The target was a transposase from Pseudonocardiaceae, possibly a single domain of the protein.

Target sequence: MSESRRKFDPEFREGAVRLVLDTGRPVAEVARELGVNAGTLGNWVAKDREQRGVTPADPAAEVQRLQAELAAVRMERDLLKRSVVLWVKEATK

Starting minibinder sequence: SAELIALFDKHQDRLRPALRKWNKAYKRGRLEEALDLANEIIGIVDETIRELKSKLKVAPPSDVRMIRFLIRLARFEKRLAKALKRLTQARMAA

Modelled complex:
Amino acid sequence: MSESRRKFDPEFREGAVRLVLDTGRPVAEVARELGVNAGTLGNWVAKDREQRGVTPADPAAEVQRLQAELAAVRMERDLLKRSVVLWVKEATK
Amino acid sequence: SAELIALFDKHQDRLRPALRKWNKAYKRGRLEEALDLANEIIGIVDETIRELKSKLKVAPPSDVRMIRFLIRLARFEKRLAKALKRLTQARMAA
């Protein structure tokens, strides 16, 4: 009851959406910190994007977020490659 | 994190000789030795999974993604190690 009422406040919803879009943090992480359902926050973000288009609220922050994501994926790719190479090279030779 | 990379390097360094020895024993028909080595490889992978899970419990937020990735990768390697064991066992039964 009290959680639902506070979390459905228009100002709270707008703040939650801005937190996701401005920081670029995963919806699930932000939802957990704010005490709201991840699906609910995801729906609010999706509706905001439809109404405002696909342009991020802060393009520089979005570029920074994408650069961090790319760095993480490149590291994961490199570690995966090292594992595959090890198993193929040693177990099939 | 440098600590996580070092853990992965240690894991790789432990696996390499065990995999090499398994392949050599298996190809030479030393199937009991190959079975012991397959179990050793499973043990190495299991130990790495335990270390990663322990680190995850106290991980800073910046490490969580990499630790979870490494656990998934190690779980896949465990499937590969079990496949080596099953291959060895099948040949022993033939």
């Amino acid at each position: 009851m009290s959680e639902s009422r506070r979390k459905f406040d228009p100002e709270f919803r707008e703040g939650a959406v801005r937190l996701v879009l401005d920081t670029g943090r995963p919806v699930a992480e932000v939802a957990r910190e704010l005490g709201v359902n991840a699906g609910t926050l995801g729906n609010w973000v999706a509706k905001d994007r439809e109404q405002r288009g696909v342009t991020p609220a802060d393009p520089a922050a979005e570029v920074q977020r994408l650069q961090a994501e790319l760095a993480a994926v490149r590291m994961e790719r490199d570690l995966l490659k090292r594992s595959v190479v090890l198993w193929v090279k040693e177990a099939t030779k | 994190s440098a600590e996580l990379i070092a853990l992965f390097d240690k894991h790789q360094d432990r696996l390499r000789p065990a995999l090499r020895k398994w392949n050599k024993a298996y190809k030479r028909g030393r199937l009991e030795e190959a079975l012991d080595l397959a179990n050793e490889i499973i043990g190495i992978v299991d130990e790495t999974i335990r270390e990663l899970k322990s680190k995850l419990k106290v991980a800073p937020p910046s490490d969580v993604r990499m630790i979870r990735f490494l656990i998934r990768l190690a779980r896949f390697e465990k499937r590969l190690a079990k496949a080596l064991k099953r291959l060895t066992q099948a040949r022993m039964a033939a």

All structures and effects on binding described here were computed, not measured.

## Trial 1: Positions 19, 23, 77 and 81

In silico, the affinity of the L19F, N23Y, E77Y, A81S variant fell far below that of its parent, the starting design. No reliable pose emerged. In the parent, binder Leu19, Glu77 and, marginally, Ala81 met target Trp87, while binder Asn23 hydrogen-bonded to the backbone of target Lys93. Three new aromatic rings may have crowded this region, although no single swap could be blamed.

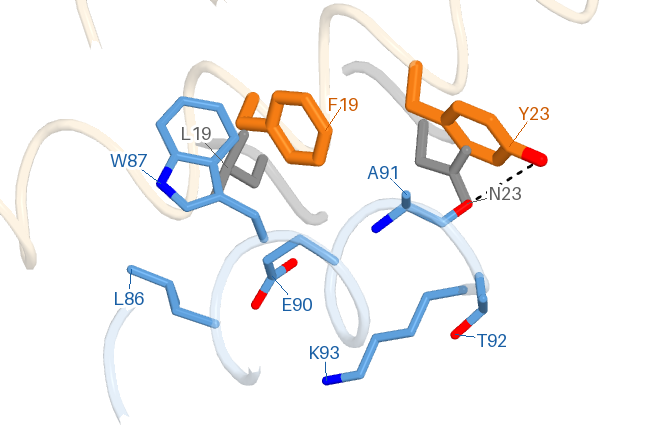
L19F and N23Y near target Trp87, Glu90 and Lys93, with old side chains gray, new ones orange and target residues blue. Each close-up shows one of several predicted models, with close polar atoms joined by dashes; a bond that most other predictions lack is treated as absent in the text.

## Trial 2: Positions 8, 9, 69 and 80

With F8W, D9L, F69E and L80D, predicted affinity dropped steeply, and the binder could not be placed with confidence. Together, the swaps removed the salt bridge from binder Asp9 to target Arg82, enlarged a ring beside target Leu79, and put acids where nonpolar side chains had met target Glu76, Leu79 and Trp87. Burying a carboxylate is costly, which may have contributed.

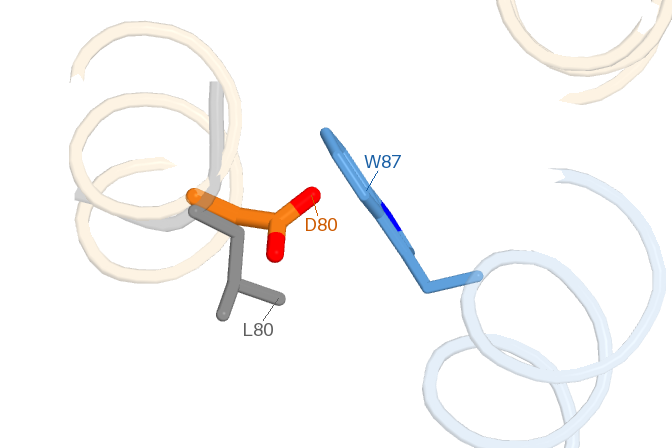
L80D beside target Trp87, overlaid on the parent's pose.

## Trial 3: Position 9

According to the model, D9E likely weakened binding. Binder Glu9 kept the salt bridge that Asp9 had made with target Arg82, but binder Phe8 lost contact with that arginine, and binder Leu15 with target Trp87. The extra methylene may have shifted the first helix slightly while preserving the charge pair.

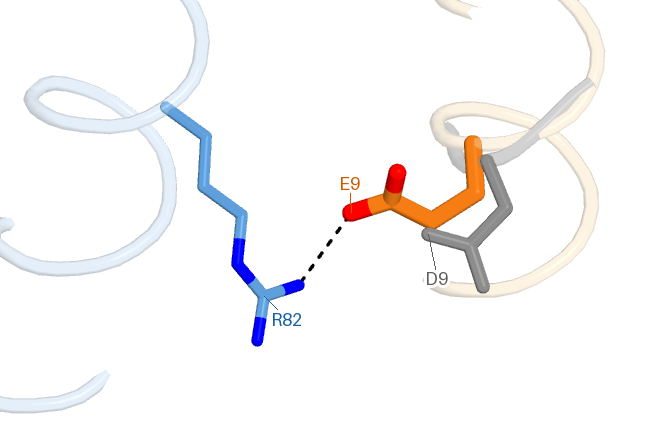
D9E beside target Arg82.

## Trial 4: Positions 19, 23, 73 and 77

The variant carrying L19G, N23W, L73Y and E77H was predicted to associate far less readily than the parent. Its position on the target was unresolved. Glycine removed the side chain that had covered target Leu86, Trp87 and Glu90, and it also tends to destabilize helices. The other swaps introduced rings near target Ser83 and Ala91, so both lost packing and crowding were plausible.

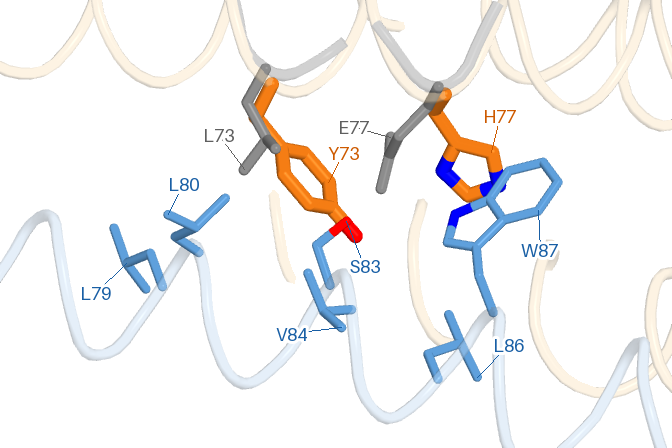
L73Y and E77H near target Leu80, Ser83 and Trp87, overlaid on the parent's pose.

## Trial 5: Position 16

R16W was predicted to make the binder bind much worse. Binder Arg16 had lain against target Leu86 and Glu90, whereas the tryptophan variant found no dependable pose. Arginine offers a flexible aliphatic stem that suits a leucine and a positive tip that suits a nearby acid. A rigid, neutral indole presumably could not fill both roles.

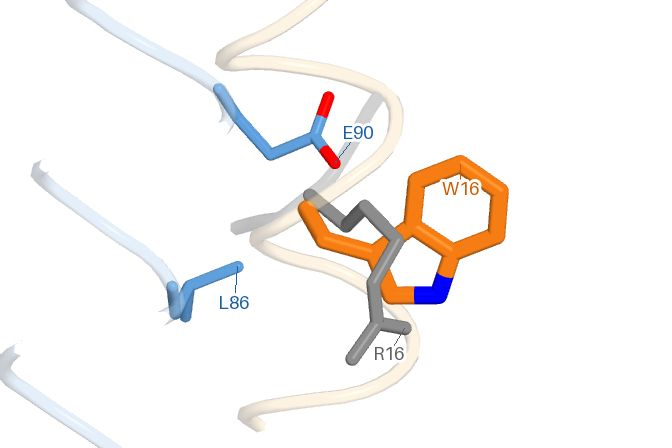
R16W near target Leu86 and Glu90.

## Trial 6: Position 77

E77L was probably neutral for binding in the model. Binder Glu77 had hydrogen-bonded to target Ser83 and Trp87, and leucine made nonpolar contact with both instead. Binder Gln12 gained a hydrogen bond to target Ser83, while binder Ile5 and Pro61 reached target Met75 and Phe12, respectively. Binder Phe8 lost target Leu79 and Arg82, and binder Leu15 lost target Leu86. These gains and losses apparently balanced, and the parent was retained.

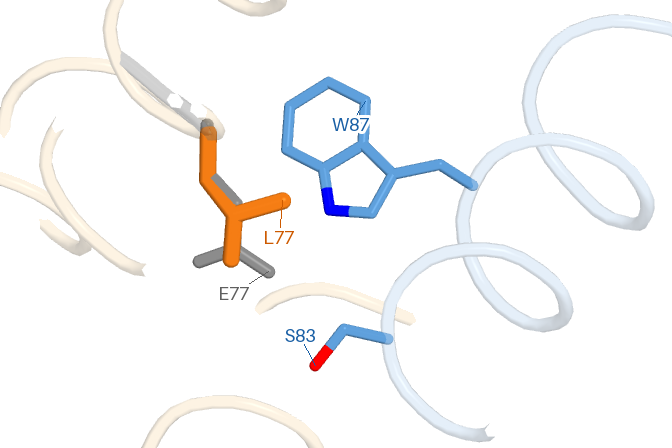
E77L beside target Ser83 and Trp87.

## Trial 7: Positions 5, 19, 32 and 45

The computed affinity of the I5M, L19I, E32Q, V45I variant improved on the parent's, and all four swaps were carried forward. Binder Met5 kept the contact with target Leu79, and position 32 stayed clear of the target. Binder Ile19 retained target Trp87 and Glu90 but exchanged Leu86 for Ala91. Binder Ile45, one carbon larger than valine, now reached target Trp87, although binder Leu15 lost it. A better nonpolar fit around the indole was a possible cause, but the swaps were not separated.

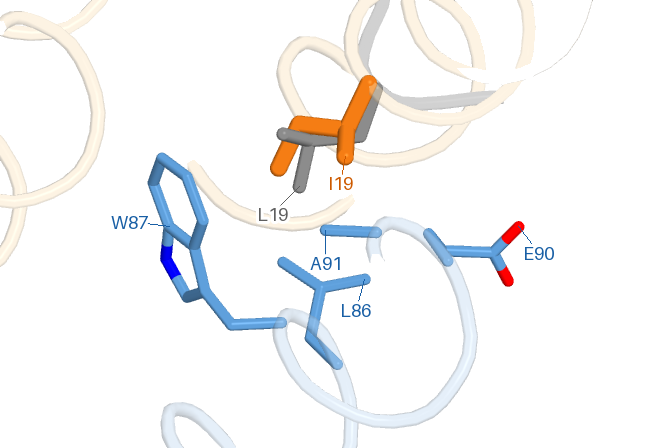
L19I among target Leu86, Trp87, Glu90 and Ala91.

## Trial 8: Position 90

With A90R, predicted affinity rose, and this variant became the parent. Neither alanine nor arginine at binder position 90 touched the target consistently, so the contacts did not explain the gain. An effect on the binder's third helix or overall charge was conceivable.

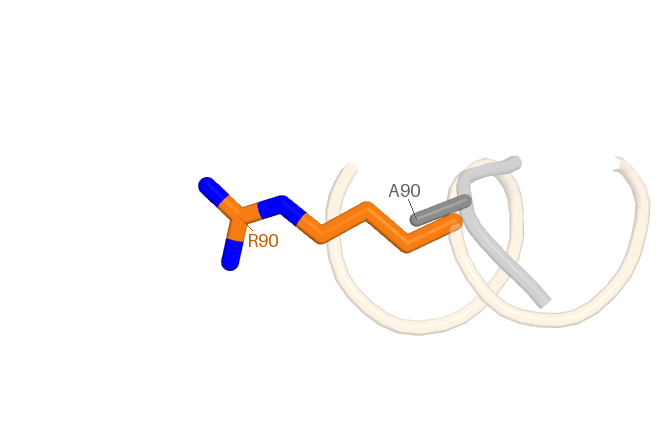
A90R, with no target residue close enough to be drawn.

## Trial 9: Position 45

The model suggested that I45E left binding essentially unchanged, and isoleucine was kept. Binder Ile45 had rested against target Trp87, which glutamate only grazed. This contact therefore seemed dispensable, making V45I a less convincing explanation for the gain in trial 7.

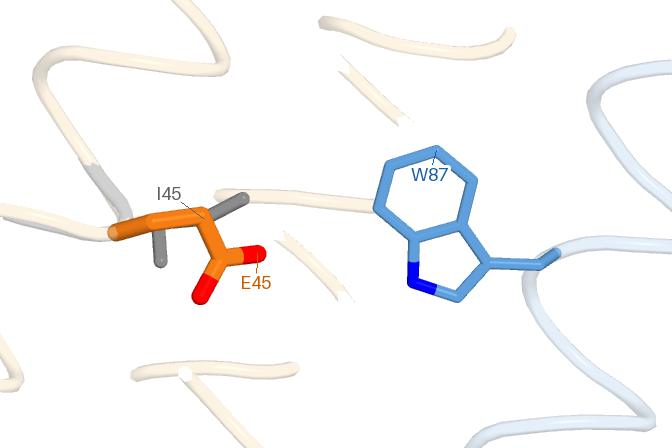
I45E near target Trp87.

## Trial 10: Positions 9, 16, 23 and 65

The D9Y, R16S, N23D, R65K variant was predicted to associate much less readily than the parent, and it gave no trustworthy complex. Tyrosine could not replace the salt bridge to target Arg82, and serine lacked the reach of binder Arg16. Aspartate removed the amide donor of binder Asn23, which in this parent bonded to the backbone of target Glu90 and Lys93. Lysine kept the charge of binder Arg65 but perhaps could not span target Glu69 and Glu76. Any of these might have mattered.

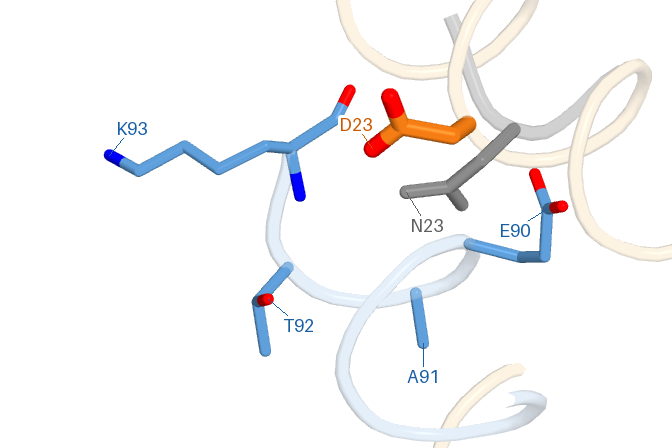
N23D near target Glu90, Ala91 and Lys93.

## Trial 11: Positions 16, 20, 66 and 69

Together, R16Y, R20K, M66Y and F69A made modelled binding far worse. The binding mode became uncertain. Binder Arg16 and Arg20 had both met target Glu90, the latter through a salt bridge, while binder Met66 and Phe69 had covered target Leu79. Another aromatic residue at position 16 echoed trial 5, but losing the Phe69 ring could also have left a gap.

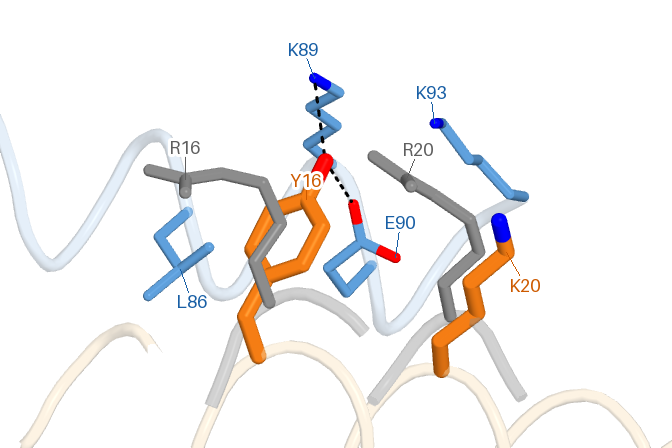
R16Y and R20K near target Leu86 and Glu90.

## Trial 12: Positions 8, 73, 81 and 84

F8Y, L73E, A81F and L84M amounted to a severe predicted impairment, with no well-defined pose. Binder Leu73 had contacted target Leu80 and Ser83, a largely nonpolar setting ill suited to glutamate. Binder Ala81 and Leu84 lay by target Trp87, where phenylalanine may have lacked room, and F8Y added a hydroxyl near target Leu79. The individual effects remained unknown.

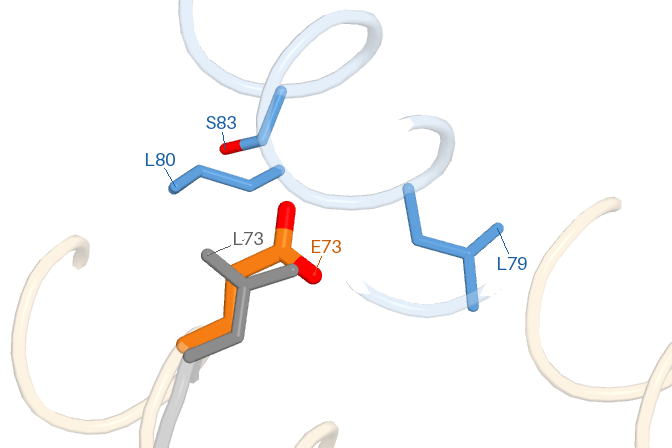
L73E near target Leu79, Leu80 and Ser83, overlaid on the parent's pose.

## Trial 13: Positions 16, 69, 77 and 84

In silico, the affinity of the R16V, F69N, E77L, L84I variant declined sharply. No convincing arrangement was found. E77L had been tolerated alone on an earlier parent, so suspicion fell on the other swaps. These shortened binder Arg16 beside target Leu86 and Glu90, replaced the ring against target Leu79 with a small amide, and reshaped a contact with target Trp87.

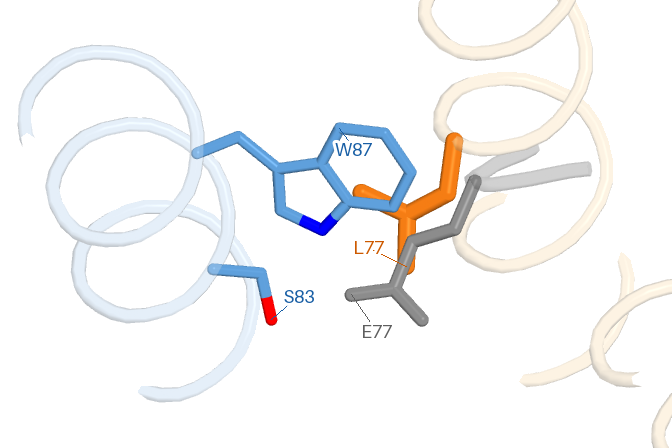
E77L near target Ser83 and Trp87.

## Trial 14: Position 73

With L73I, computed affinity stayed about where it was, and leucine was retained. Binder Ile73 kept target Leu80 and exchanged Ser83 for Leu79. Binder Phe69 in turn lost target Leu79, while binder Gln12 reached target Arg82. An aliphatic side chain of the same size seemed able to cover this patch equally well.

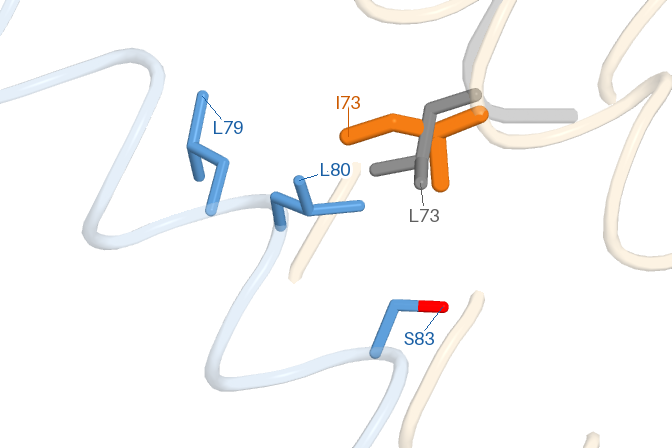
L73I among target Leu79, Leu80 and Ser83.

## Trial 15: Position 9

On the current parent, D9E likely had no effect on modelled binding and was not adopted. The salt bridge to target Arg82 again survived, this time without the other losses seen in trial 3. The cost of the longer acid thus appeared to depend on context, and it offered no advantage in either trial.

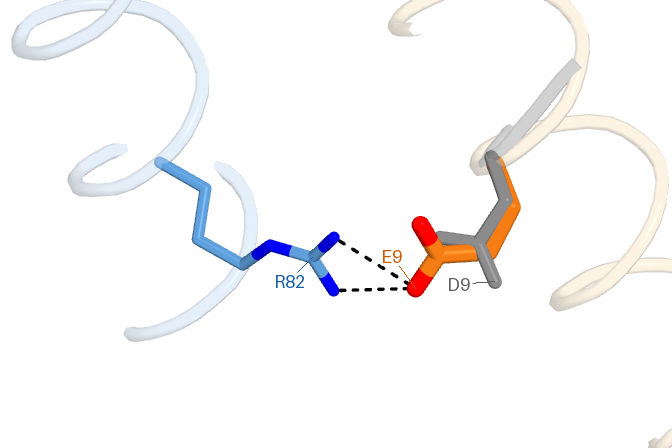
D9E next to target Arg82.

## Trial 16: Position 81

The A81W variant was predicted to associate far less readily than the parent. Binder Ala81 had only brushed target Trp87, whereas Trp81 contacted target Leu70 in a different pose altogether. The original arrangement probably had no room for a second indole. A residue with little direct contact could therefore still matter by being small.

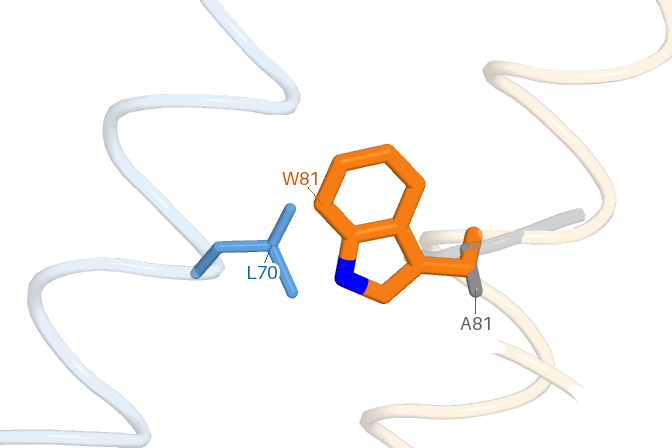
A81W beside target Leu70 in the variant's pose.

## Trial 17: Positions 8, 69, 73 and 77

F8Y, F69K, L73F and E77K were predicted to make binding much worse, and the model could not settle on a complex. Lysines replaced the ring against target Leu79 and the hydrogen-bond acceptor facing target Ser83 and Trp87. The other swaps added bulk near target Leu79 and Leu80. Charge on this nonpolar face was a plausible, though unisolated, cause.

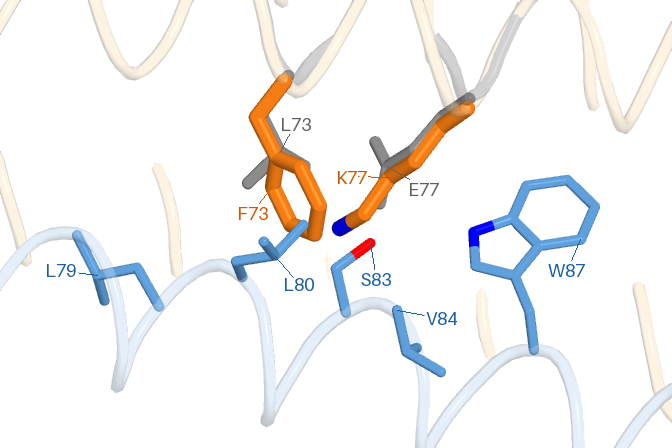
L73F and E77K near target Leu80, Ser83 and Trp87, overlaid on the parent's pose.

## Trial 18: Position 27

K27Q made little predicted difference, and the parent stood. Binder Lys27 had hydrogen-bonded to the backbone of target Lys93, but glutamine made no lasting contact. Binder Asn23 also lost its bond to the backbone of target Glu90. Such bonds near a chain end are probably exposed to water and may contribute little.

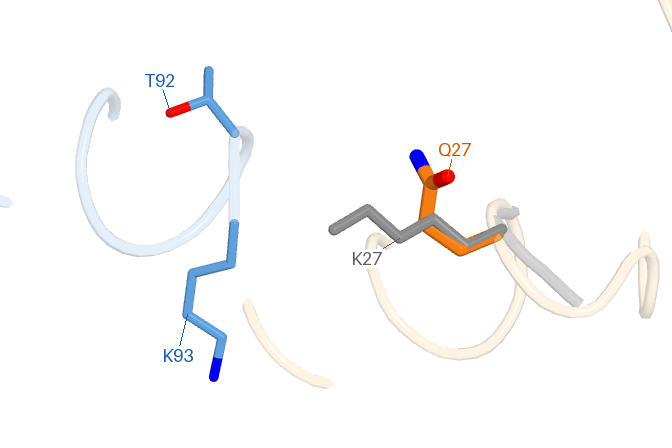
K27Q near target Thr92 and Lys93.

## Trial 19: Position 8

The computed affinity of the F8L variant was on par with the parent's, so phenylalanine stayed. Binder Leu8 kept the contact with target Leu79 but lost the one with Arg82, and binder Asn23 again gave up its bond to the backbone of target Glu90. Nonpolar cover of Leu79 seemed sufficient here without an aromatic ring.

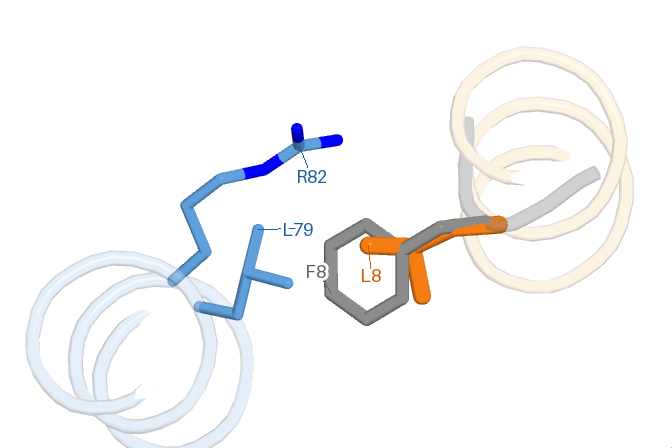
F8L near target Leu79 and Arg82.

## The final design

The best design came from trial 8 and carried I5M, L19I, E32Q, V45I and A90R. It was predicted to bind far better than the starting design, with a confidently modelled interface.

Final sequence: SAELMALFDKHQDRLRPAIRKWNKAYKRGRLQEALDLANEIIGIIDETIRELKSKLKVAPPSDVRMIRFLIRLARFEKRLAKALKRLTQRRMAA

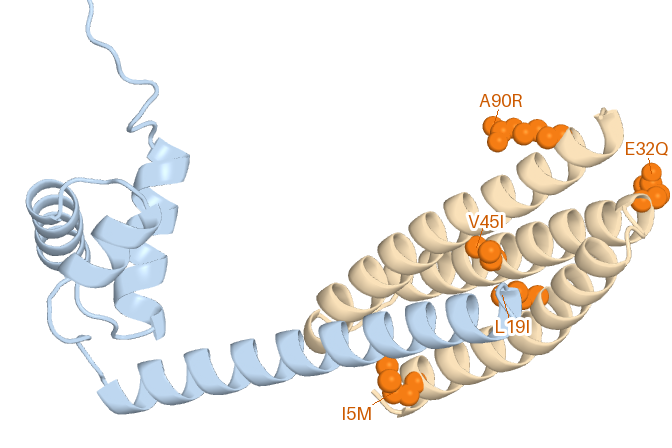
The final complex, with the target pale blue, the binder pale orange and side chains that differ from the start as orange spheres.

The predictions favored a binder that covered the nonpolar face of the target's last helix. Binder Met5, Phe8, Met66, Phe69 and Leu73 lay over target Met75, Leu79 and Leu80, and binder Ile19, Ile41, Ile45, Leu80 and Leu84 surrounded target Trp87. Hydrophobic side chains suited these positions, with leucine acceptable at 8 and isoleucine at 73. Position 45 also tolerated glutamate, and position 77 accepted either glutamate or leucine.

Along the edges, the favored design matched the target's charges, with an acid at binder position 9 for target Arg82, Arg16 and Arg20 for target Glu90, and Arg65 for target Glu69 and Glu76. Binder Asn23 bonded to the backbone near the target's end, where the bond from binder Lys27 appeared expendable. Arginine was also preferred at binder position 90, away from the interface.

The clearest things to avoid were tryptophans at binder positions 16 and 81, where the predictions favored arginine and a small side chain, respectively. Every variant that replaced binder Phe69, or put a charge or ring at 73, also fared badly, although these swaps were only tried in combination with others.